# Side-chain chemistry of a nanobody against a CGGC domain-containing protein

A protein surface that mixes charged side chains, nonpolar groups and exposed backbone poses a problem of compensation: a binder must repay each polar group for the water it displaces while also fitting the shape beneath. Here that surface belonged to a CGGC domain-containing protein from Eubacteriales, and the binder was a 125-residue nanobody.

Target sequence: MDAVAILSCRKAAETCGGVDCLGFFHRRERSFSGRGDREMRLAAFATCNGCECDPASDEAFQKKLDKLSGAGVEEVHVAACVTGEKRACPRKEAILTALSARGLRVCLLEERA

Starting nanobody: EVQLLESGGGEVQPGGSLRLSCAASGFTFSDYVMSWYRQAPGKQREWVSTILTDGSKLYAESVKGRFTISRDNAKNTLYLQMSSLRAEDTAVYYCAKPPYNYVVIGTSDDDFDYWGQGTLVTVKP

All structures and binding effects described here came from computation rather than measurement. Numbering is sequential along each chain and follows no antibody scheme. Each mutant was made from, and compared with, the best nanobody so far, called the working design.

## Ser56Arg

Ser56, in the binder's CDR2 loop, hydrogen-bonded to target Lys92 and lay against target Glu93. Predicted binding with Ser56Arg improved greatly, and this mutant became the working design.

The nanobody shifted, and Arg56 formed salt bridges with target Glu110 and Glu111, hydrogen-bonded to the backbone of target Thr83 and touched target Glu85. Placing a long cation among these acids probably outweighed the loss of a salt bridge between binder Asp54 and target Lys92.

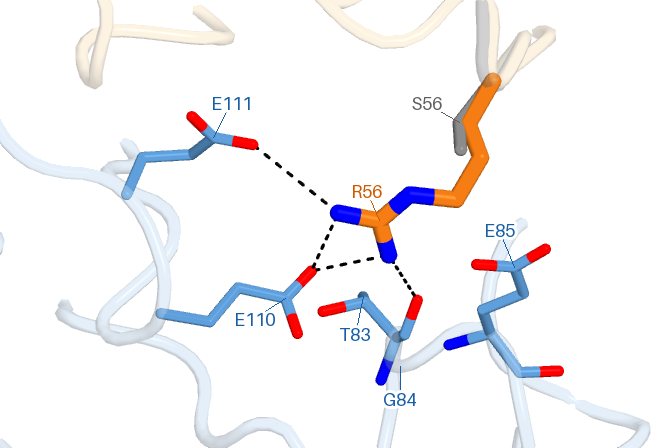
Ser56Arg near target Thr83, Glu85, Glu110 and Glu111, with the old binder overlaid on the new pose (old side chain gray, new orange, target blue). Only one of the repeated predictions is pictured each time, with dashes for its possible hydrogen bonds; the discussion ignores those that don't recur across predictions.

## Val33Thr

Val33, in CDR1, had no stable contact with the target. Modelled binding by the Val33Thr mutant resembled that of the working design, so valine stayed. Threonine also found no partner, which suggested that its hydroxyl had little to offer there.

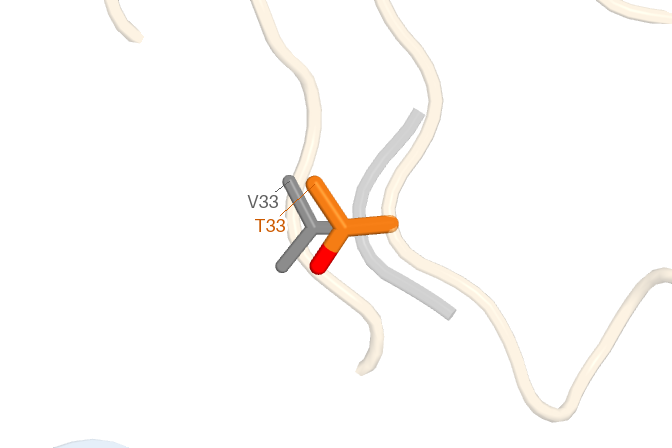
Val33Thr, with no target residue near enough to show.

## Leu52His

Leu52, in CDR2, rested against target Leu108. On this prediction, Leu52His made binding much weaker, and it was discarded.

The nanobody adopted a different pose, with His52 touching target Gly72 and hydrogen-bonding to its backbone. A polar ring was probably a poor replacement for an aliphatic group beside leucine.

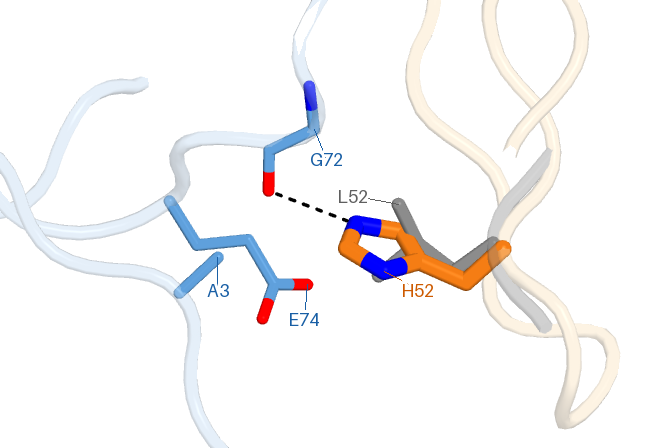
Leu52His near target Ala3, Gly72 and Glu74, with the old binder overlaid on the new pose.

## Pro99Lys

Pro99, in CDR3, made no lasting target contact. The computed affinity of the Pro99Lys mutant came out ahead, and the edit joined Arg56 in the working design.

Lys99 made no lasting contact either. Elsewhere, binder Thr107 gained a hydrogen bond to the backbone of target Gly103, while binder Glu61 and Tyr100 lost theirs to the target backbone. Removing proline may have let the loop settle differently, but the contacts did not clearly explain the gain.

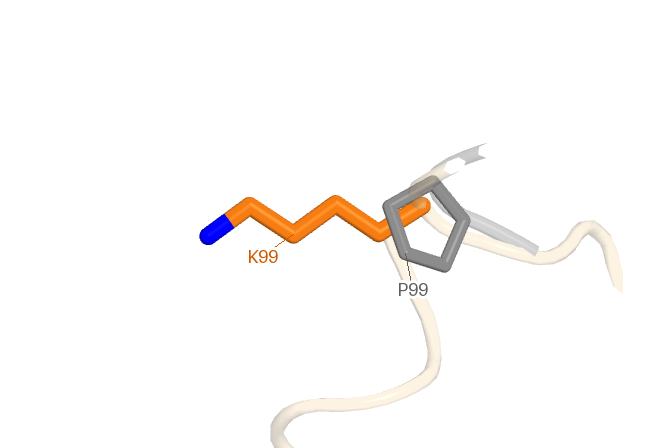
Pro99Lys, with the old binder overlaid on the new pose and no target residue near enough to show.

## Asp54Asn

Asp54, in CDR2, now only grazed target Ala113. In silico, Asp54Asn left affinity essentially unaltered, and it was not kept. The neutral amide hydrogen-bonded to target Glu111, a bond that perhaps only replaced one with water.

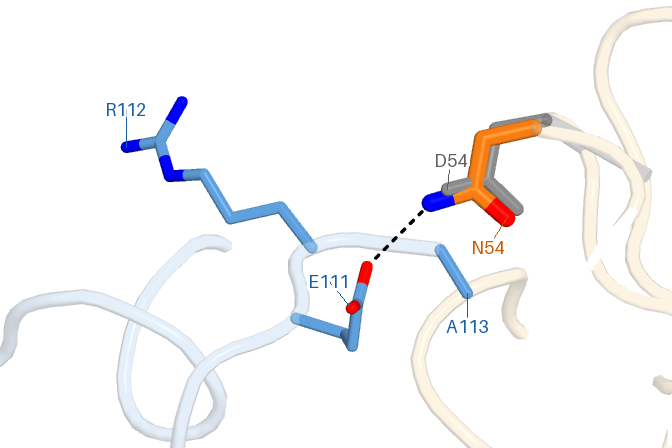
Asp54Asn near target Glu111, Arg112 and Ala113.

## Tyr102Phe

Tyr102, in CDR3, leaned on target Arg35. The predicted effect of Tyr102Phe was that binding got neither stronger nor weaker, so tyrosine remained.

Phe102 touched target Ser31, Arg35, Cys107 and Glu111 through Ala113, and made a main-chain hydrogen bond with target Leu108. The hydroxyl seemed dispensable, and the broader contact brought no evident benefit.

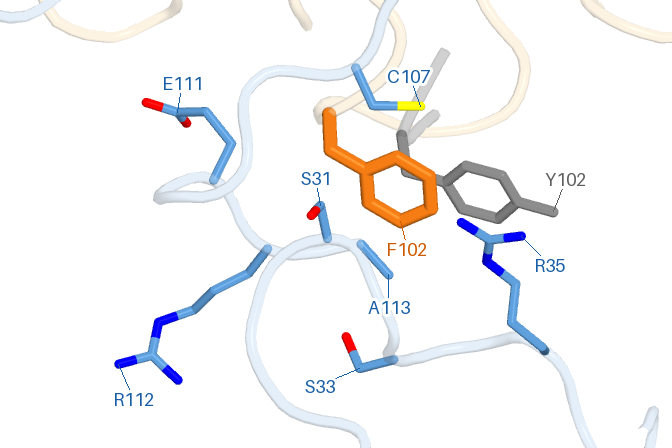
Tyr102Phe near target Ser31, Arg35, Cys107 and Glu111 through Ala113.

## Ile105Met

Ile105, in CDR3, nestled against target Leu96 and Val106 and hydrogen-bonded to the latter, backbone to backbone. Predicted binding with Ile105Met worsened sharply, and isoleucine was retained.

The mutant could not be placed reliably on the target. Methionine is also nonpolar, so shape probably mattered: isoleucine branches near the backbone and favors the extended conformation used in strand pairing.

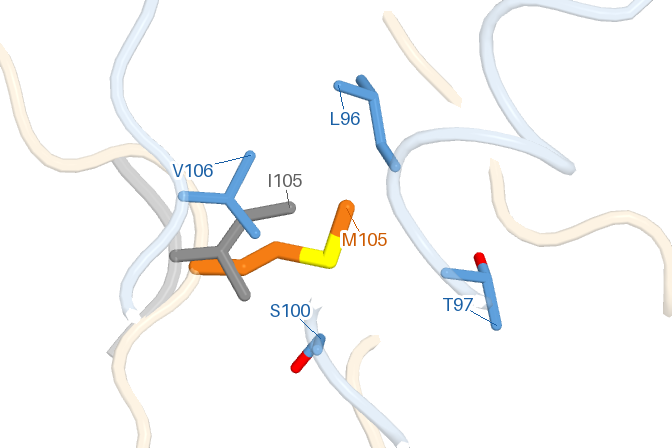
Ile105Met with target Leu96, Thr97, Ser100 and Val106.

## Arg56Val

In the working design, Arg56 formed a salt bridge with target Glu110. Modelled binding by the Arg56Val mutant trailed that of the working design, so arginine stayed.

The pose shifted, Val56 lay against target Lys92 and Glu93, and binder Asp54 regained its salt bridge with that lysine. This resembled the starting arrangement, suggesting that a short, neutral residue could not hold CDR2 beside target Glu110.

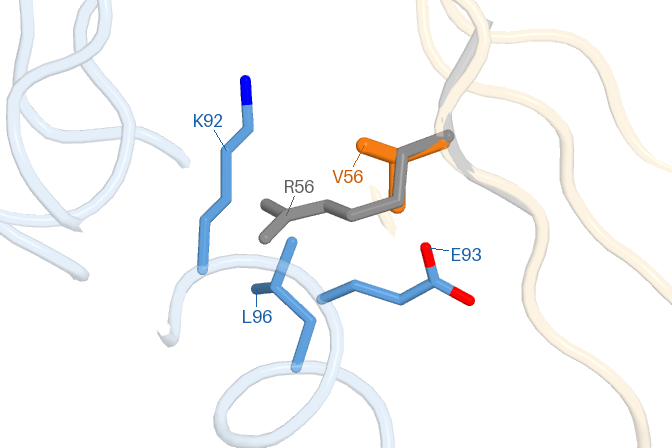
Arg56Val near target Lys92, Glu93 and Leu96, with the old binder overlaid on the new pose.

## Tyr100Glu and Tyr102Phe

In CDR3, Tyr100 hydrogen-bonded to target Arg38, and Tyr102 touched target Arg35. With Tyr100Glu and Tyr102Phe together, computed affinity came out about even, and neither edit was adopted.

Glu100 found no stable partner, while Phe102 contacted target Arg35 and Ala113. Since Tyr102Phe alone had been neutral, the bond to target Arg38 probably contributed little.

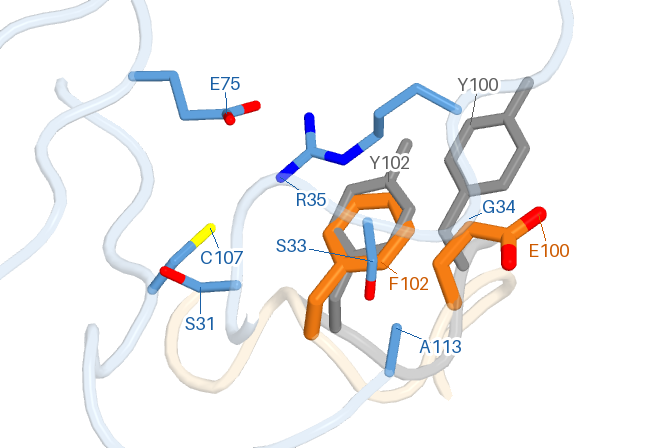
Tyr100Glu and Tyr102Phe with target Ser31, Arg35, Cys107 and Ala113.

## Tyr100Asp

This edit replaced only binder Tyr100, the partner of target Arg38. On this prediction, Tyr100Asp made binding no different, and the working design stood.

Asp100 formed no persistent contact. An acid in the neighborhood of arginines did not guarantee a salt bridge, perhaps because it remained well solvated.

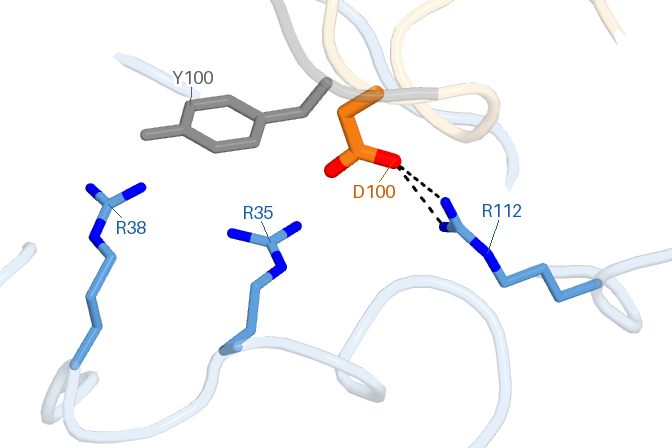
Tyr100Asp with target Arg35, Arg38 and Arg112.

## Arg56Thr and Val104Trp

Binder Arg56 paired with target Glu110, while Val104, in CDR3, touched target Leu108 and shared a backbone hydrogen bond with target Val106. In silico, Arg56Thr with Val104Trp lowered affinity greatly, and both were dropped.

In a shifted pose, Thr56 hydrogen-bonded to target Lys92 and touched target Glu93. Trp104 lay against target Arg105 without the former backbone bond. Either the lost charge pair or the disturbed strand pairing could have been costly, and this mutant did not separate them.

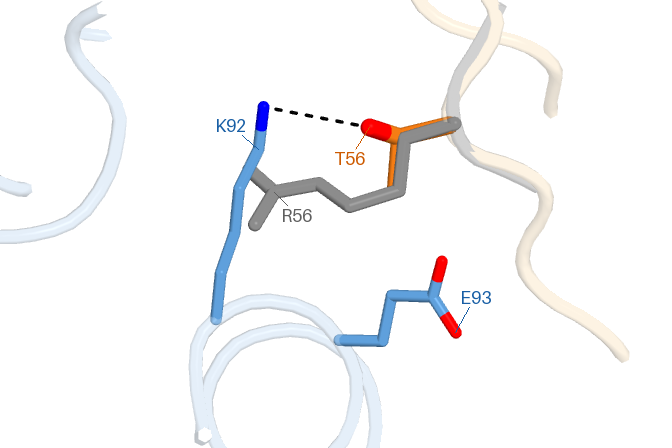
Arg56Thr near target Lys92 and Glu93, with the old binder overlaid on the new pose.

## Tyr100Pro

Binder Tyr100, hydrogen-bonded to target Arg38, was next exchanged for proline. The expected effect of Tyr100Pro was that binding got neither stronger nor weaker, and tyrosine was kept.

Pro100 had no stable target contact. Tolerance of both acids and of proline suggested that this position carried little of the interface.

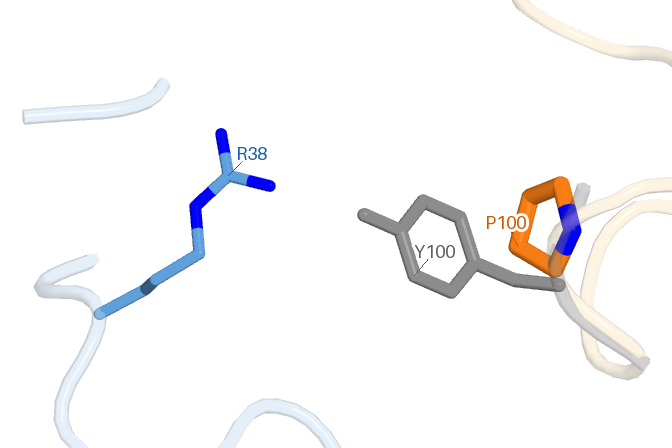
Tyr100Pro with target Arg38.

## Asp111Pro

Binder Asp111, in CDR3, lay against target Arg105 and formed a salt bridge with it. Predicted binding with Asp111Pro worsened greatly, and the edit was rejected.

No dependable pose emerged. Proline removed the charge and also constrained the backbone, so the loss may have reflected the missing salt bridge, a distorted loop or both.

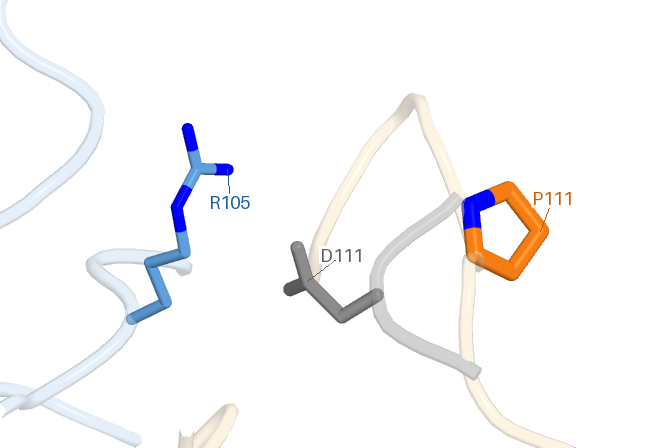
Asp111Pro beside target Arg105, with the mutant overlaid on the earlier pose.

## Leu52Val

Binder Leu52 by now only brushed target Leu108. Modelled binding by the Leu52Val mutant resembled that of the working design, which kept leucine.

Val52 made the same marginal contact, and binder Leu58 also reached target Leu108. Set beside the histidine result, this suggested that aliphatic character mattered more than exact length.

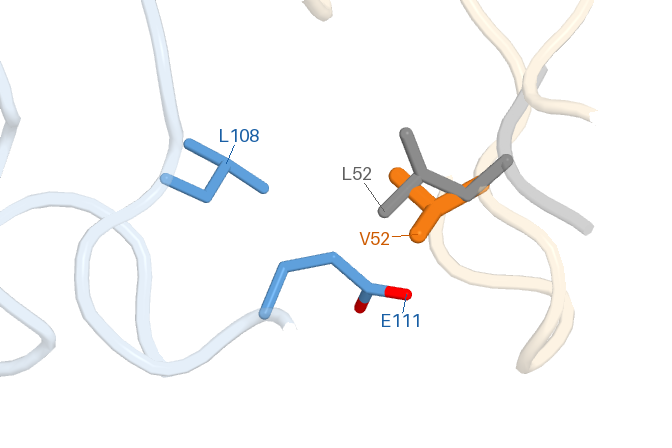
Leu52Val near target Leu108 and Glu111.

## Leu58Gln

Leu58, in CDR2, sat against target Leu96. On this prediction, Leu58Gln made binding far weaker, so leucine stayed.

The mutant's placement was too uncertain for contacts to be assigned. Glutamine is close to leucine in size, but its amide probably paid a price for shedding water against a nonpolar partner.

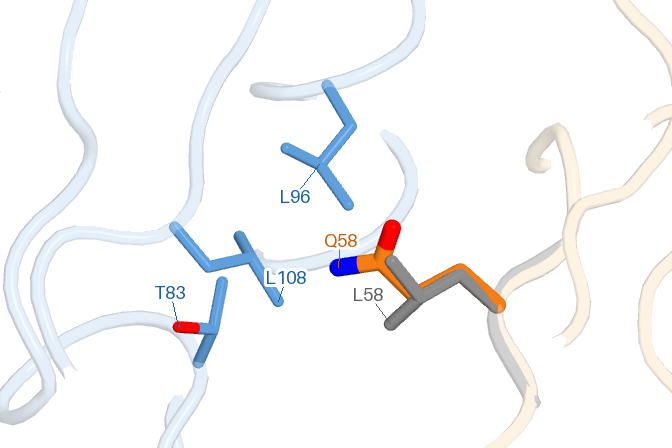
Leu58Gln near target Thr83, Leu96 and Leu108, with the mutant overlaid on the earlier pose.

## Asp54Ser and Thr107Lys

Binder Asp54 grazed target Ala113. Thr107, in CDR3, touched target Ser100, Gly103 and Leu104 and hydrogen-bonded to the glycine's backbone. With Asp54Ser and Thr107Lys, computed affinity came out ahead, and both entered the working design.

Ser54 scarcely reached target Glu111. Lys107 formed a salt bridge with target Glu74 and lay along target Leu104 and Arg105, despite the arginine's like charge. The new salt bridge was a plausible contributor, as was removing an acid near target Glu111, but neither edit was tested alone.

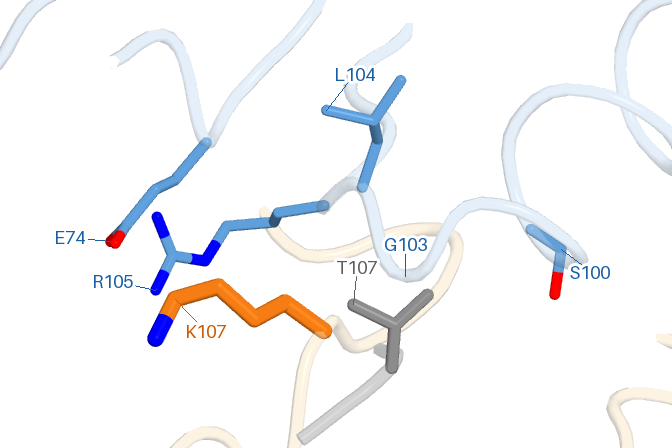
Thr107Lys near target Glu74, Ser100, Gly103, Leu104 and Arg105.

## Ile105Trp

Binder Ile105 now contacted target Leu96, Ser100 and Val106, keeping its backbone bond to the valine. In silico, Ile105Trp lowered affinity steeply, and it was not carried forward.

The modelled complex was unreliable. The indole was probably too bulky, and together with methionine it suggested that this site needed a particular shape as well as hydrophobicity.

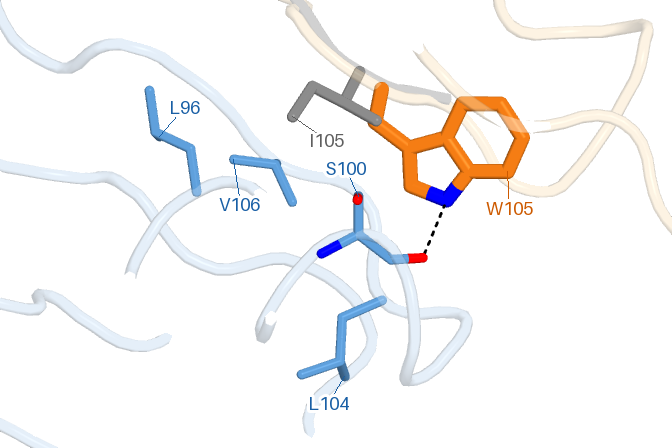
Ile105Trp with target Leu96, Ser100, Leu104 and Val106.

## Ser54Phe and Arg56Asn

Binder Ser54 lightly touched target Glu111. Binder Arg56, though close to target Lys92, bridged to target Glu110 and Glu111 and hydrogen-bonded to the backbone of target Thr83. The predicted effect of Ser54Phe with Arg56Asn was that binding got much weaker, and neither was kept.

Phe54 found no lasting contact, and Asn56 merely rested on target Glu85. Losing the arginine's salt bridges was a likely cause, consistent with the other mutants at position 56, although a cost from phenylalanine could not be excluded.

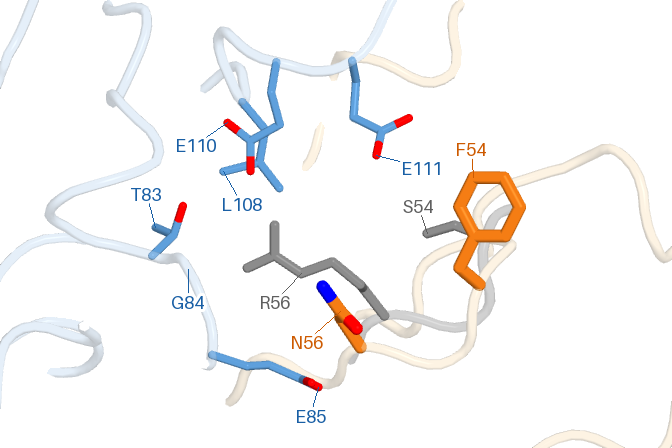
Ser54Phe and Arg56Asn with target Thr83, Glu85, Leu108, Glu110 and Glu111.

## What the predictions favored

The best design of the series carried Asp54Ser, Ser56Arg, Pro99Lys and Thr107Lys, and its predicted binding was far better than that of the start.

Final nanobody: EVQLLESGGGEVQPGGSLRLSCAASGFTFSDYVMSWYRQAPGKQREWVSTILTSGRKLYAESVKGRFTISRDNAKNTLYLQMSSLRAEDTAVYYCAKPKYNYVVIGKSDDDFDYWGQGTLVTVKP

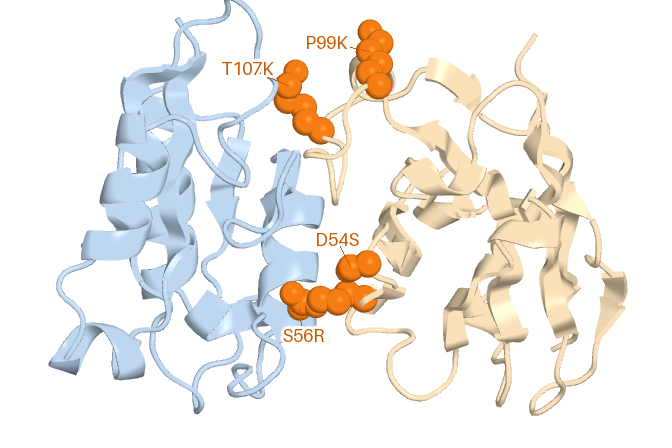
The final complex, with the target pale blue, the binder pale orange and the side chains that differ from the start as orange spheres.

The predictions favored a closely fitted nonpolar center. Binder Val104 and Ile105 paired their backbones with target Val106, while binder Ile105, Leu58 and framework Trp47 gathered around target Leu96. Position 105 did best with isoleucine and position 58 with leucine, and position 52 accepted either leucine or valine.

Around that center, they favored complementary charges: binder Arg56 for target Glu110 and Glu111, binder Asp111 for target Arg105 and, less certainly, binder Lys107 for target Glu74. Binder Lys99 outperformed proline for unclear reasons. There was latitude at binder position 100, and conservative edits were tolerated at 33, 54 and 102.

The predictions argued against short, neutral residues at binder position 56, polar replacements at 52 or 58, flexible or bulky substitutes for Ile105, and proline at 111. Tryptophan at 104 was also suspect, although it was tried only alongside another edit.